Client: A leucine at the end of a helix lies at the heart of this site, on the DnaB-like N-terminal domain of a Pseudomonas helicase protein. The binder is an antibody Fv.

Target sequence: MSLLDLVPPHSIEVEQGVIGGLLLDNSAWDLVADMLSAGDFFRRDHRMIYQAIEKLAARGSPIDVVTVFECLDEPDEAGGVG

Starting binder: VH: QVQLVQSGAEVKKPGSSVKVSCKASGGTLRIDVVSWVRQAPGQGLEWMGWILVLVGNTNYAQKFQGRVIITADESSNTAYMELNSLKSEDTAVYYCAKNLDQRSSSGGSKYVIVLDIWGQGTMVTVSS VL: DIVLTQTPLSLPVSLGDQASISCRSSQSLLDSNGDNNLHWYLQKPGQSPKLLIYKASERFSGVPDRFSGSGSGTDFTLKISRVEAEDLGVYFCSQSLTPLYITFGAGTKLELK

Here is the predicted structure of the unmutated complex.
Amino acid sequence: MSLLDLVPPHSIEVEQGVIGGLLLDNSAWDLVADMLSAGDFFRRDHRMIYQAIEKLAARGSPIDVVTVFECLDEPDEAGGVG
Amino acid sequence: QVQLVQSGAEVKKPGSSVKVSCKASGGTLRIDVVSWVRQAPGQGLEWMGWILVLVGNTNYAQKFQGRVIITADESSNTAYMELNSLKSEDTAVYYCAKNLDQRSSSGGSKYVIVLDIWGQGTMVTVSS
Amino acid sequence: DIVLTQTPLSLPVSLGDQASISCRSSQSLLDSNGDNNLHWYLQKPGQSPKLLIYKASERFSGVPDRFSGSGSGTDFTLKISRVEAEDLGVYFCSQSLTPLYITFGAGTKLELK
């Protein structure tokens, strides 16, 4: 099975495994980032978590469960959608 | 500080199932890894598995694979452990425990399972 | 699997004694970050376990400084400089070299002579 067959993830369990794996050991981020984008995830909450990881990586911030949760909890600075 | 309160003792027949709850107060489980550990009477500690609550991914000890289901409900701030096909050997106190809070360093980091807060335990007795 | 062997299984003491408990692992617990993934828990009679030492030598918050952990790789030691009555119970070592599986030693019962 080629790497192209793994993009996008083909099950909810694979999505959970990718995201959970990154939160428990983010050393693989550079490889995963080349292979996947948030749009490759079927569940919305998985997409939101992956987007938080992308945002933290772009900032040069640490990536872990705490920082991702804080990132998901951030209000919209442009005045928010109420 | 987070406190973990488990559901009450249960008496079960062989072949049935049990579902033990673990409710957190004083903080959210959403950013936690919750482990389940059991202790048969007069015996040591046996890790059963964990759930990373934010994502819902789980990992089970090989001995329990296929019989244990660990879940979490973020809205009620509660984790659950269900053990199926009960045998008399499953008689034990079942503990939930949360992991020690950890922050990544600026380099790559690995999450280490260290159980800092434990529930009070739930006695499950399996007898005919 | 990684097997943890604790010695002794029972350690009779008088209050005020020094105590030393050993945990040996079938595999090195030193990870790529240089951390030894060996942890110590105390279970007092009738209570849930509680964390004492993590990563071989790091004392958990609120744990008295009479408790100390040392060792690396496969051989680890928990020491109590002066045993107090509240220290009695069963001490377990635990390994978490990977998050894939966690194991515990069989326990060492610290009890009065």

How do they meet?

Consultant: All structures and binding verdicts here are computed, and none has been tested experimentally. Numbering is sequential along each chain, with H: for heavy, L: for light and no prefix for the target. That leucine, Leu24, touches H:Trp50, H:Leu52 and H:Tyr111. CDR-H1 covers Val65 and Phe69, CDR-H2 follows the helix bearing Gln16, and CDR-H3 reaches loop residues Asp25 and Asp64. Each variant is compared with the template, the best design so far.

Client: H:Gly107 in CDR-H3 only grazes Asn26. Does H:G107A make the association less stable?

Consultant: No, predicted stability is about the same. Alanine also grazes Asn26, so its methyl apparently adds little. H:Ser104 loses a hydrogen bond to the Ile63 backbone without evident cost.

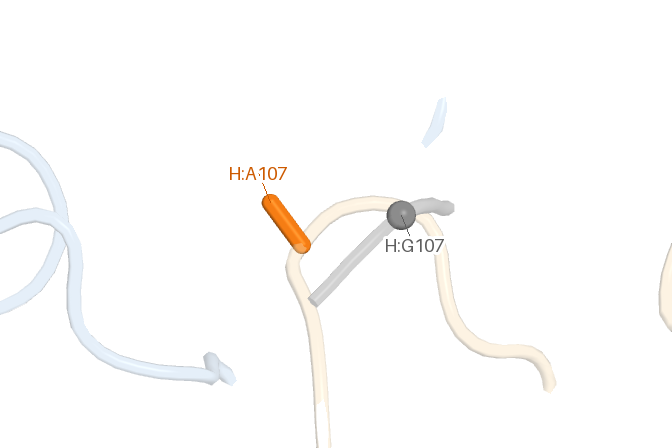
H:G107A, with no target residue near enough to draw; close-ups show old side chains in gray, new ones in orange and target residues in blue. Here and below, any dashes link polar atoms that lie close in one sampled model; some don't hold up in repeat predictions, and the text doesn't count them.

Client: H:Lys110 forms a salt bridge with Asp25. How would binding shift with H:K110G?

Consultant: It is predicted to weaken. Glycine makes no steady contact, and the missing charge pair is the likely cost.

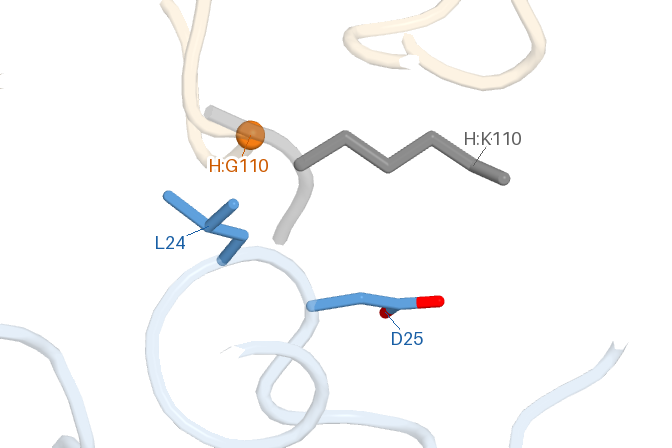
H:K110G beside Leu24 and Asp25.

Client: In CDR-H2, H:Leu52 packs against Gly20, Leu23, Leu24 and Val65, H:Leu54 brushes nearby hydrophobic residues, and H:Asn57 meets Gln16. How does H:L52V/H:L54H/H:N57L affect the thermodynamic favourability of binding?

Consultant: It drops sharply in the prediction, leaving no reliable pose. Shortening a central leucine and putting polar histidine near a greasy surface are both plausible causes.

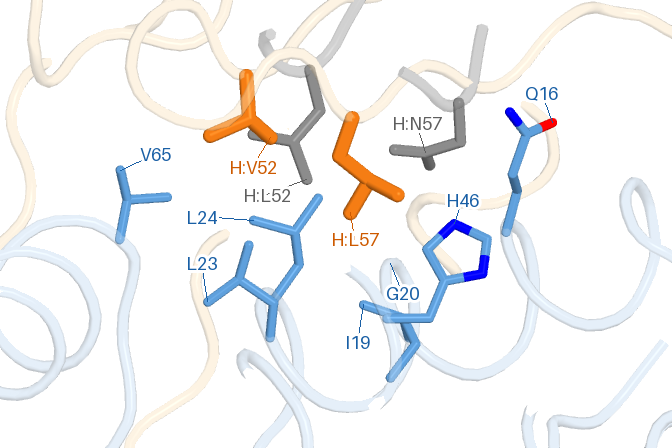
H:L52V and H:N57L near Gln16, Gly20, Leu23, Leu24 and Val65.

Client: H:Ser109 skims Leu24, Asp25 and Asn26. Is H:S109G expected to keep, gain or lose binding?

Consultant: Likely to keep it. Glycine skims the same residues, suggesting the hydroxyl does little in this template.

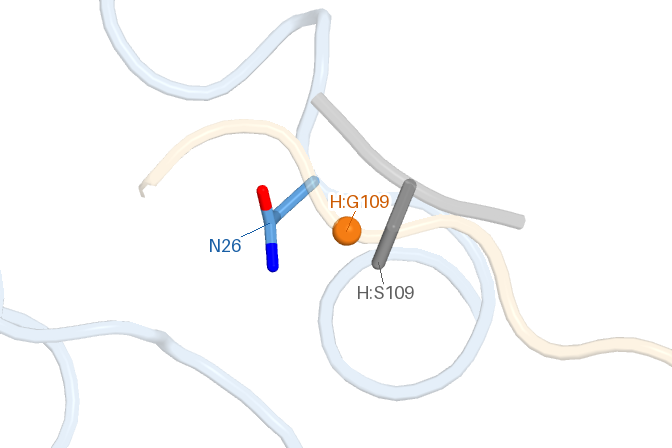
H:S109G next to Asn26.

Client: H:Ile31 touches Val65 and Phe69, H:Asn57 touches Gln16, and H:Ser104 hydrogen-bonds to Ile63 and Asp64. Does H:I31M/H:N57L/H:S104N destabilise the association?

Consultant: No, computed stability hardly changes. Methionine covers Val66 and Phe69, leucine meets Gly20, and asparagine preserves both hydrogen bonds. These look like even trades, though opposing effects could cancel.

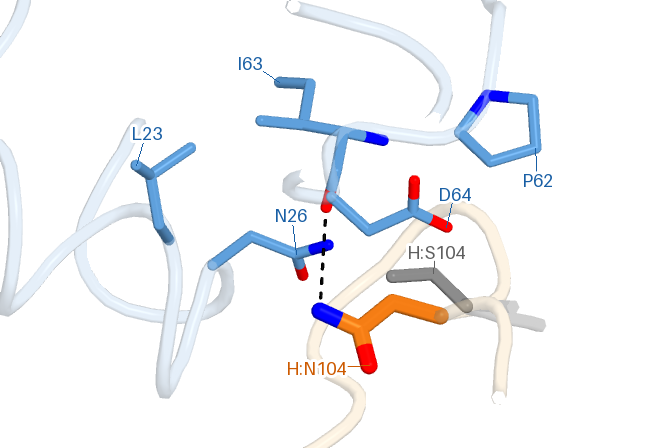
H:S104N near Pro62, Ile63 and Asp64.

Client: H:Arg103 rests on Val66. How would binding shift with H:R103S?

Consultant: It is not expected to shift. Serine just reaches Asp64, and H:Ser104 loses its bond to Ile63. Neither former contact seems essential here.

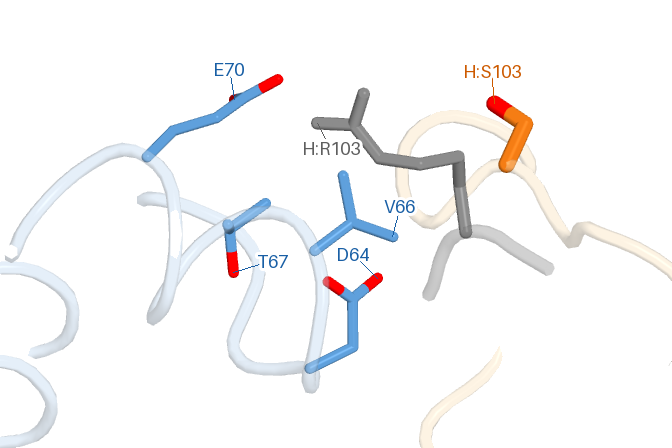
H:R103S near Asp64, Val66 and Glu70.

Client: Returning to H:Lys110 and its salt bridge with Asp25, what does H:K110F do to favourability?

Consultant: It goes down in the model. Phenylalanine still lies against Asp25, but bulk apparently cannot replace a positive charge.

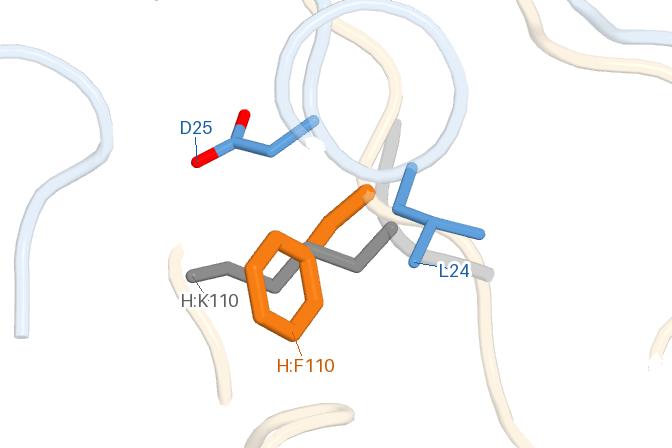
H:K110F beside Leu24 and Asp25.

Client: H:Val55 contacts Gln16 and Ile19, H:Ser109 skims the Asp25 loop, and H:Tyr111 holds Leu24 through packing and a backbone hydrogen bond. Does H:V55E/H:S109M/H:Y111F keep, gain or lose binding?

Consultant: It is predicted to lose a great deal, with no dependable pose. Forcing a carboxylate against hydrophobic Ile19 may be responsible, but that mutation is not isolated.

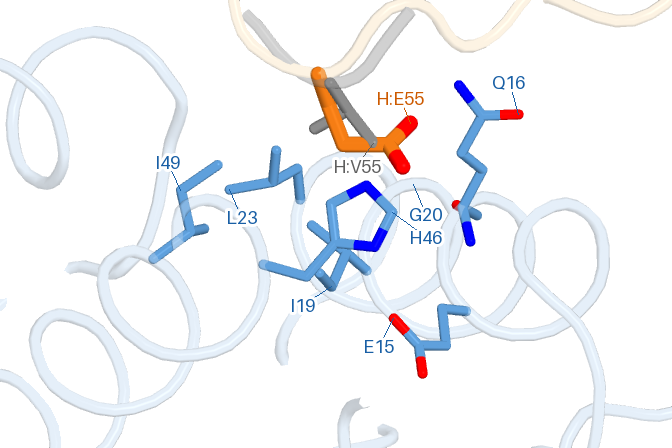
H:V55E near Gln16, Ile19 and Leu23.

Client: H:Leu54 brushes Leu23, Ile49, Val65 and Val68, H:Val55 contacts Gln16 and Ile19, and H:Gly56 grazes Gln16. Does H:L54A/H:V55A/H:G56L make the association less stable?

Consultant: Yes, far less stable in the prediction, and the pose becomes uncertain. The alanines remove hydrophobic surface, while replacing glycine may strain the turn.

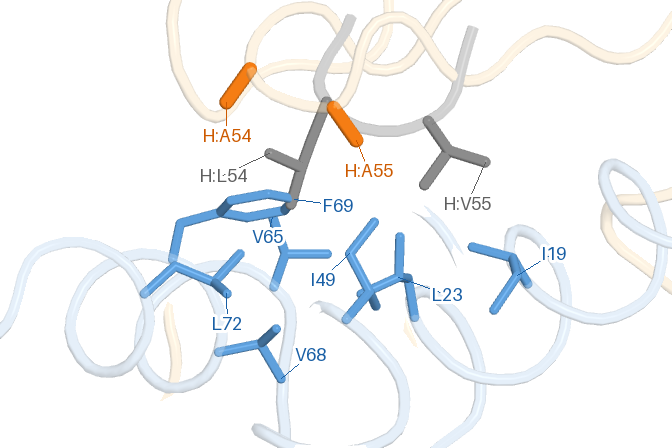
H:L54A and H:V55A near Ile19, Leu23, Ile49 and Val65.

Client: H:Gly108 makes only glancing contact with Asn26. How would binding shift with H:G108F?

Consultant: It is predicted to strengthen, so this becomes the template. The ring settles against Asn26, Ser27, Trp29 and Ile63. Covering that partly hydrophobic patch probably outweighs the loss of H:Ser104's bond to Ile63.

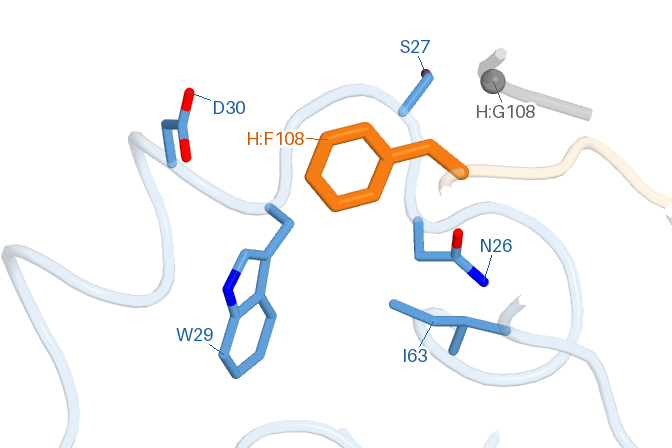
H:G108F among Asn26, Ser27, Trp29 and Ile63.

Client: H:Asn57 lies against Gln16. How does H:N57E affect favourability?

Consultant: Computed favourability falls. Glutamate sits over Gly17 and Gly20, where its charge probably sheds water without finding a partner. Uncharged leucine is tolerated there in the earlier combination.

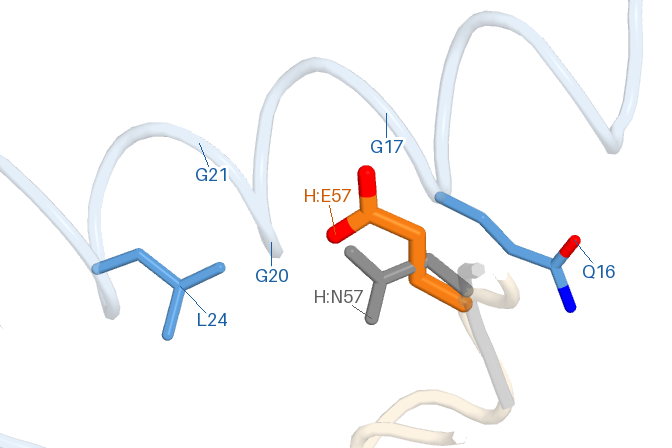
H:N57E near Gln16, Gly17 and Gly20.

Client: In this template H:Lys110 only brushes Leu24 and Asp25. Does H:K110G now keep, gain or lose binding?

Consultant: It is expected to lose heavily. Glycine retains just a faint touch on Leu24, and the contacts don't explain so large a drop. Longer-range attraction or extra loop flexibility may be involved.

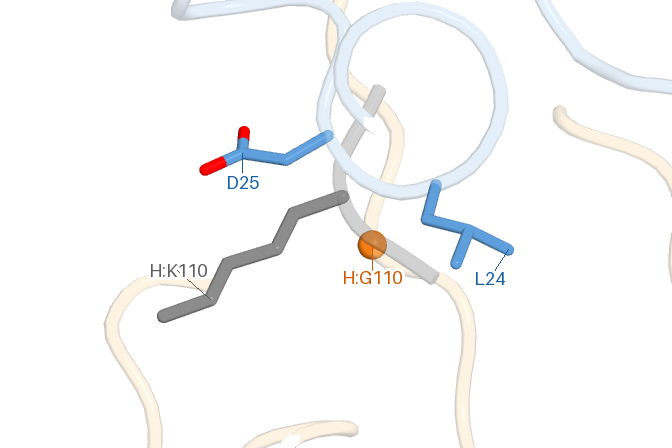
H:K110G in the H:Phe108 template, beside Leu24 and Asp25.

Client: Does H:K110R, replacing that same lightly touching lysine, destabilise the association?

Consultant: No, modelled stability is similar. Arginine forms a salt bridge with Asp25. Together with the glycine and phenylalanine variants, this suggests positive charge is what counts.

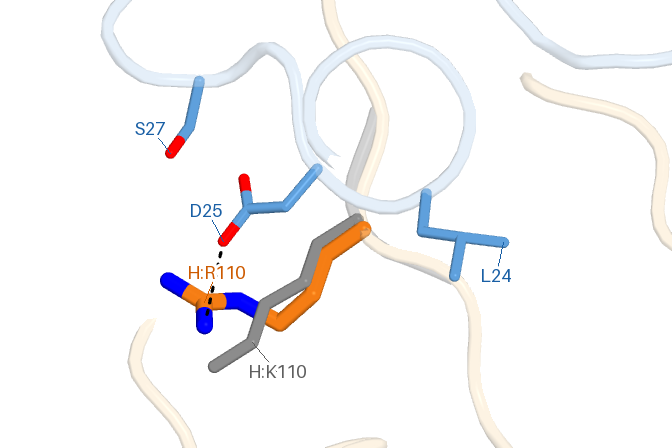
H:K110R near Leu24, Asp25 and Ser27.

Client: H:Arg103 now touches Val66 and pairs with Glu70, H:Phe108 covers the Trp29 patch, and H:Tyr111 holds Leu24. How would binding shift with H:R103I/H:F108W/H:Y111F?

Consultant: The prediction is that it weakens. Isoleucine gives up both contacts and merely grazes Asp64, tryptophan misses Ser27, and phenylalanine keeps the hold on Leu24. H:Ser104 gains Pro62. The lost salt bridge or the larger ring could be responsible.

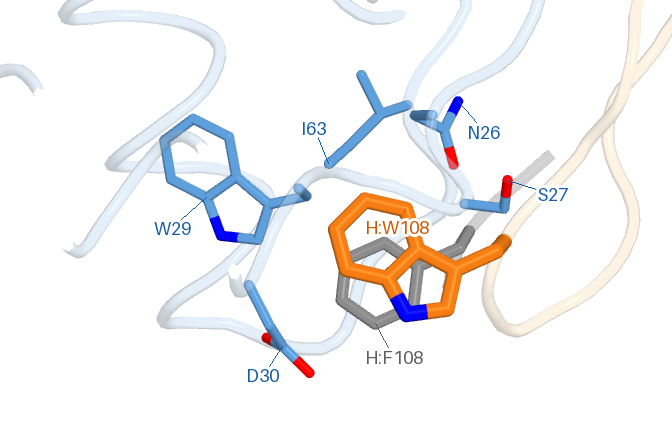
H:F108W among Asn26, Ser27, Trp29 and Ile63.

Client: H:Leu54 sits loosely by Leu23, Val65 and Phe69. What does H:L54V do to favourability?

Consultant: Predicted favourability rises, and the mutation joins the template. Valine packs against Phe69, while H:Ile31 gains Val66 and H:Val33 gains Leu24. The shorter side chain may let neighbouring loops sit closer.

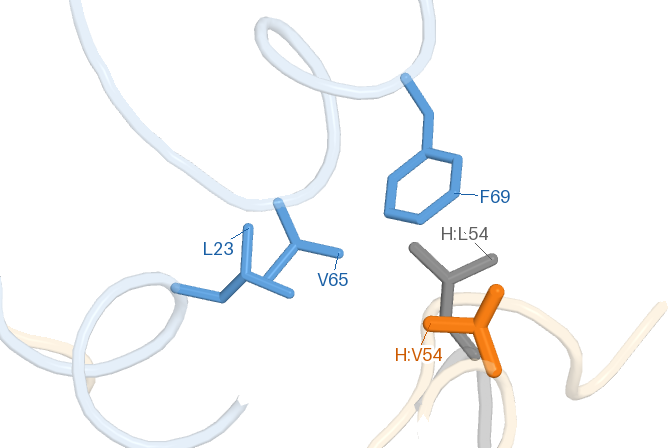
H:L54V near Leu23, Val65 and Phe69.

Client: H:Ile31 covers Val65, Val66 and Phe69, and H:Phe108 touches Asn26, Trp29 and Ile63. H:Ser109 now hydrogen-bonds to Asn26 and the Ile63 backbone. Does H:I31Q/H:F108L/H:S109D keep, gain or lose binding?

Consultant: A large loss is expected, and no convincing pose emerges. Any of them could hurt: glutamine brings polarity to a hydrophobic patch, leucine removes the ring, and aspartate cannot donate serine's side-chain hydrogen bond.

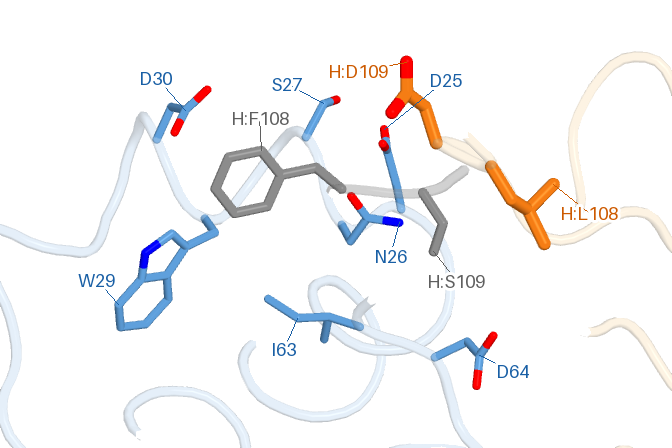
H:F108L and H:S109D near Asn26, Trp29, Ile63 and Asp64.

Client: H:Gly56 grazes Gln16, H:Arg103 contacts Val66 and Glu70, and H:Gly107 now bonds backbone to backbone with Ile63. Does H:G56D/H:R103Y/H:G107K make the association less stable?

Consultant: Yes, according to the model. Lysine keeps the backbone bond and reaches Ala57 and Gly60, and aspartate still grazes Gln16. Tyrosine keeps Val66 but loses the salt bridge. Packing of H:Val33 on Leu24 and H:Val55 on Gln16 also disappears, so gains at the rim may come at the centre's expense.

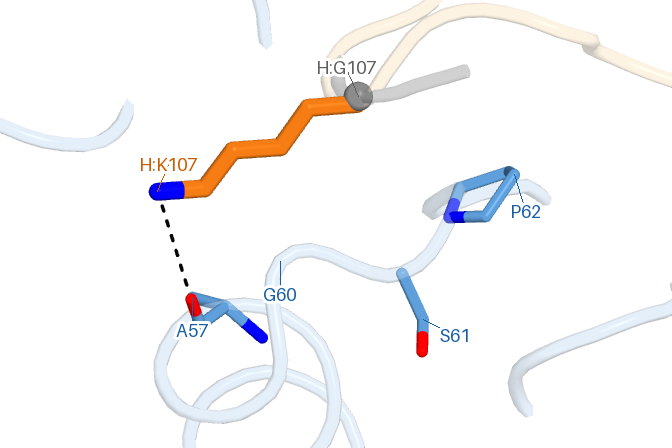
H:G107K near Ala57, Gly60, Ser61 and Pro62.

Client: H:Ile31 covers Val65, Val66 and Phe69, H:Ser104 packs against Asp64 and bonds to it through its backbone, and H:Tyr111 holds Leu24. How would binding shift with H:I31L/H:S104A/H:Y111V?

Consultant: It is expected to strengthen, and all three enter the template. Leucine and valine preserve their predecessors' contacts, while alanine keeps Asp64 and adds Pro62. H:Ser109 gains another hydrogen bond to Asn26, though H:Arg103 loses Glu70. The fit may be snugger, but no single mutation can be credited.

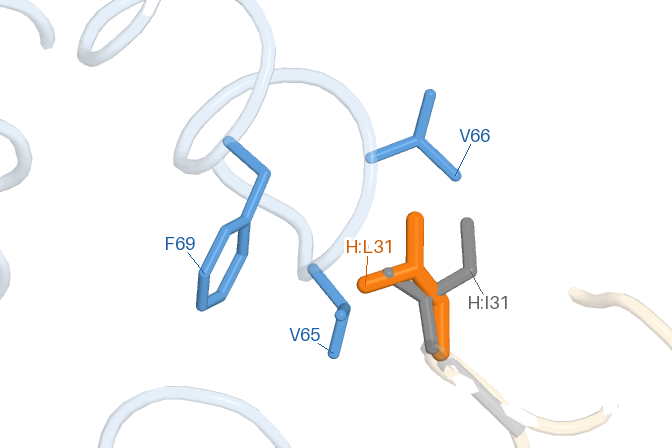
H:I31L against Val65, Val66 and Phe69.

Client: Which design is best overall?

Consultant: That last template, carrying H:I31L/H:L54V/H:S104A/H:G108F/H:Y111V. Its modelled interface is confident, and it is predicted to bind far better than the starting design.

Final binder: VH: QVQLVQSGAEVKKPGSSVKVSCKASGGTLRLDVVSWVRQAPGQGLEWMGWILVVVGNTNYAQKFQGRVIITADESSNTAYMELNSLKSEDTAVYYCAKNLDQRASSGFSKVVIVLDIWGQGTMVTVSS VL: DIVLTQTPLSLPVSLGDQASISCRSSQSLLDSNGDNNLHWYLQKPGQSPKLLIYKASERFSGVPDRFSGSGSGTDFTLKISRVEAEDLGVYFCSQSLTPLYITFGAGTKLELK

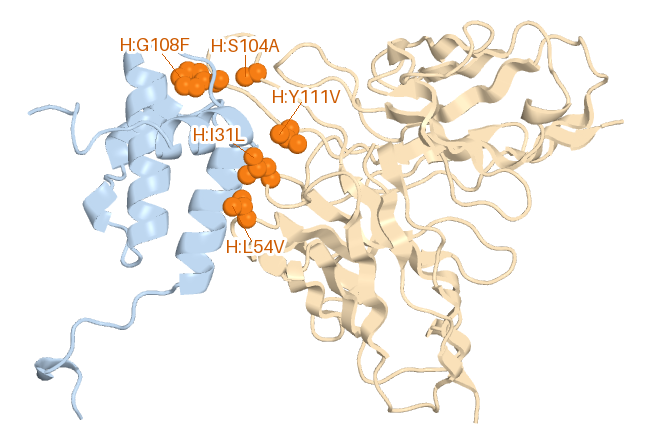
The final complex, with the target in pale blue, the binder in pale orange and the changed side chains as orange spheres.

Client: What does this target want from a binder?

Consultant: The predictions favor hydrophobic coverage of its helices, all supplied here by the heavy chain. H:Val33, H:Trp50, H:Leu52 and H:Val111 surround Leu24, and H:Val55 covers Ile19. H:Leu31 and H:Val54 meet Phe69, with valine preferred to leucine at H:54. The other clear single gain is phenylalanine at H:108, against Trp29 and Ile63.

On the target's loops, they favor lysine or arginine at H:110 near Asp25, and backbone hydrogen bonds from H:104 to Asp64, H:107 to Ile63, H:109 to Asn26 and H:111 to Leu24. Small side chains suffice at H:104 and H:111. H:Ser109 adds side-chain bonds in the final design, where H:Arg103 pairs with Asp64.

They argue against removing the charge at H:110 or placing glutamate at H:57. More tentatively, because the evidence comes from combinations, they disfavor polar or charged residues at H:31, H:54 and H:55, shrinking H:Leu52, and replacing H:Gly56 or H:Phe108.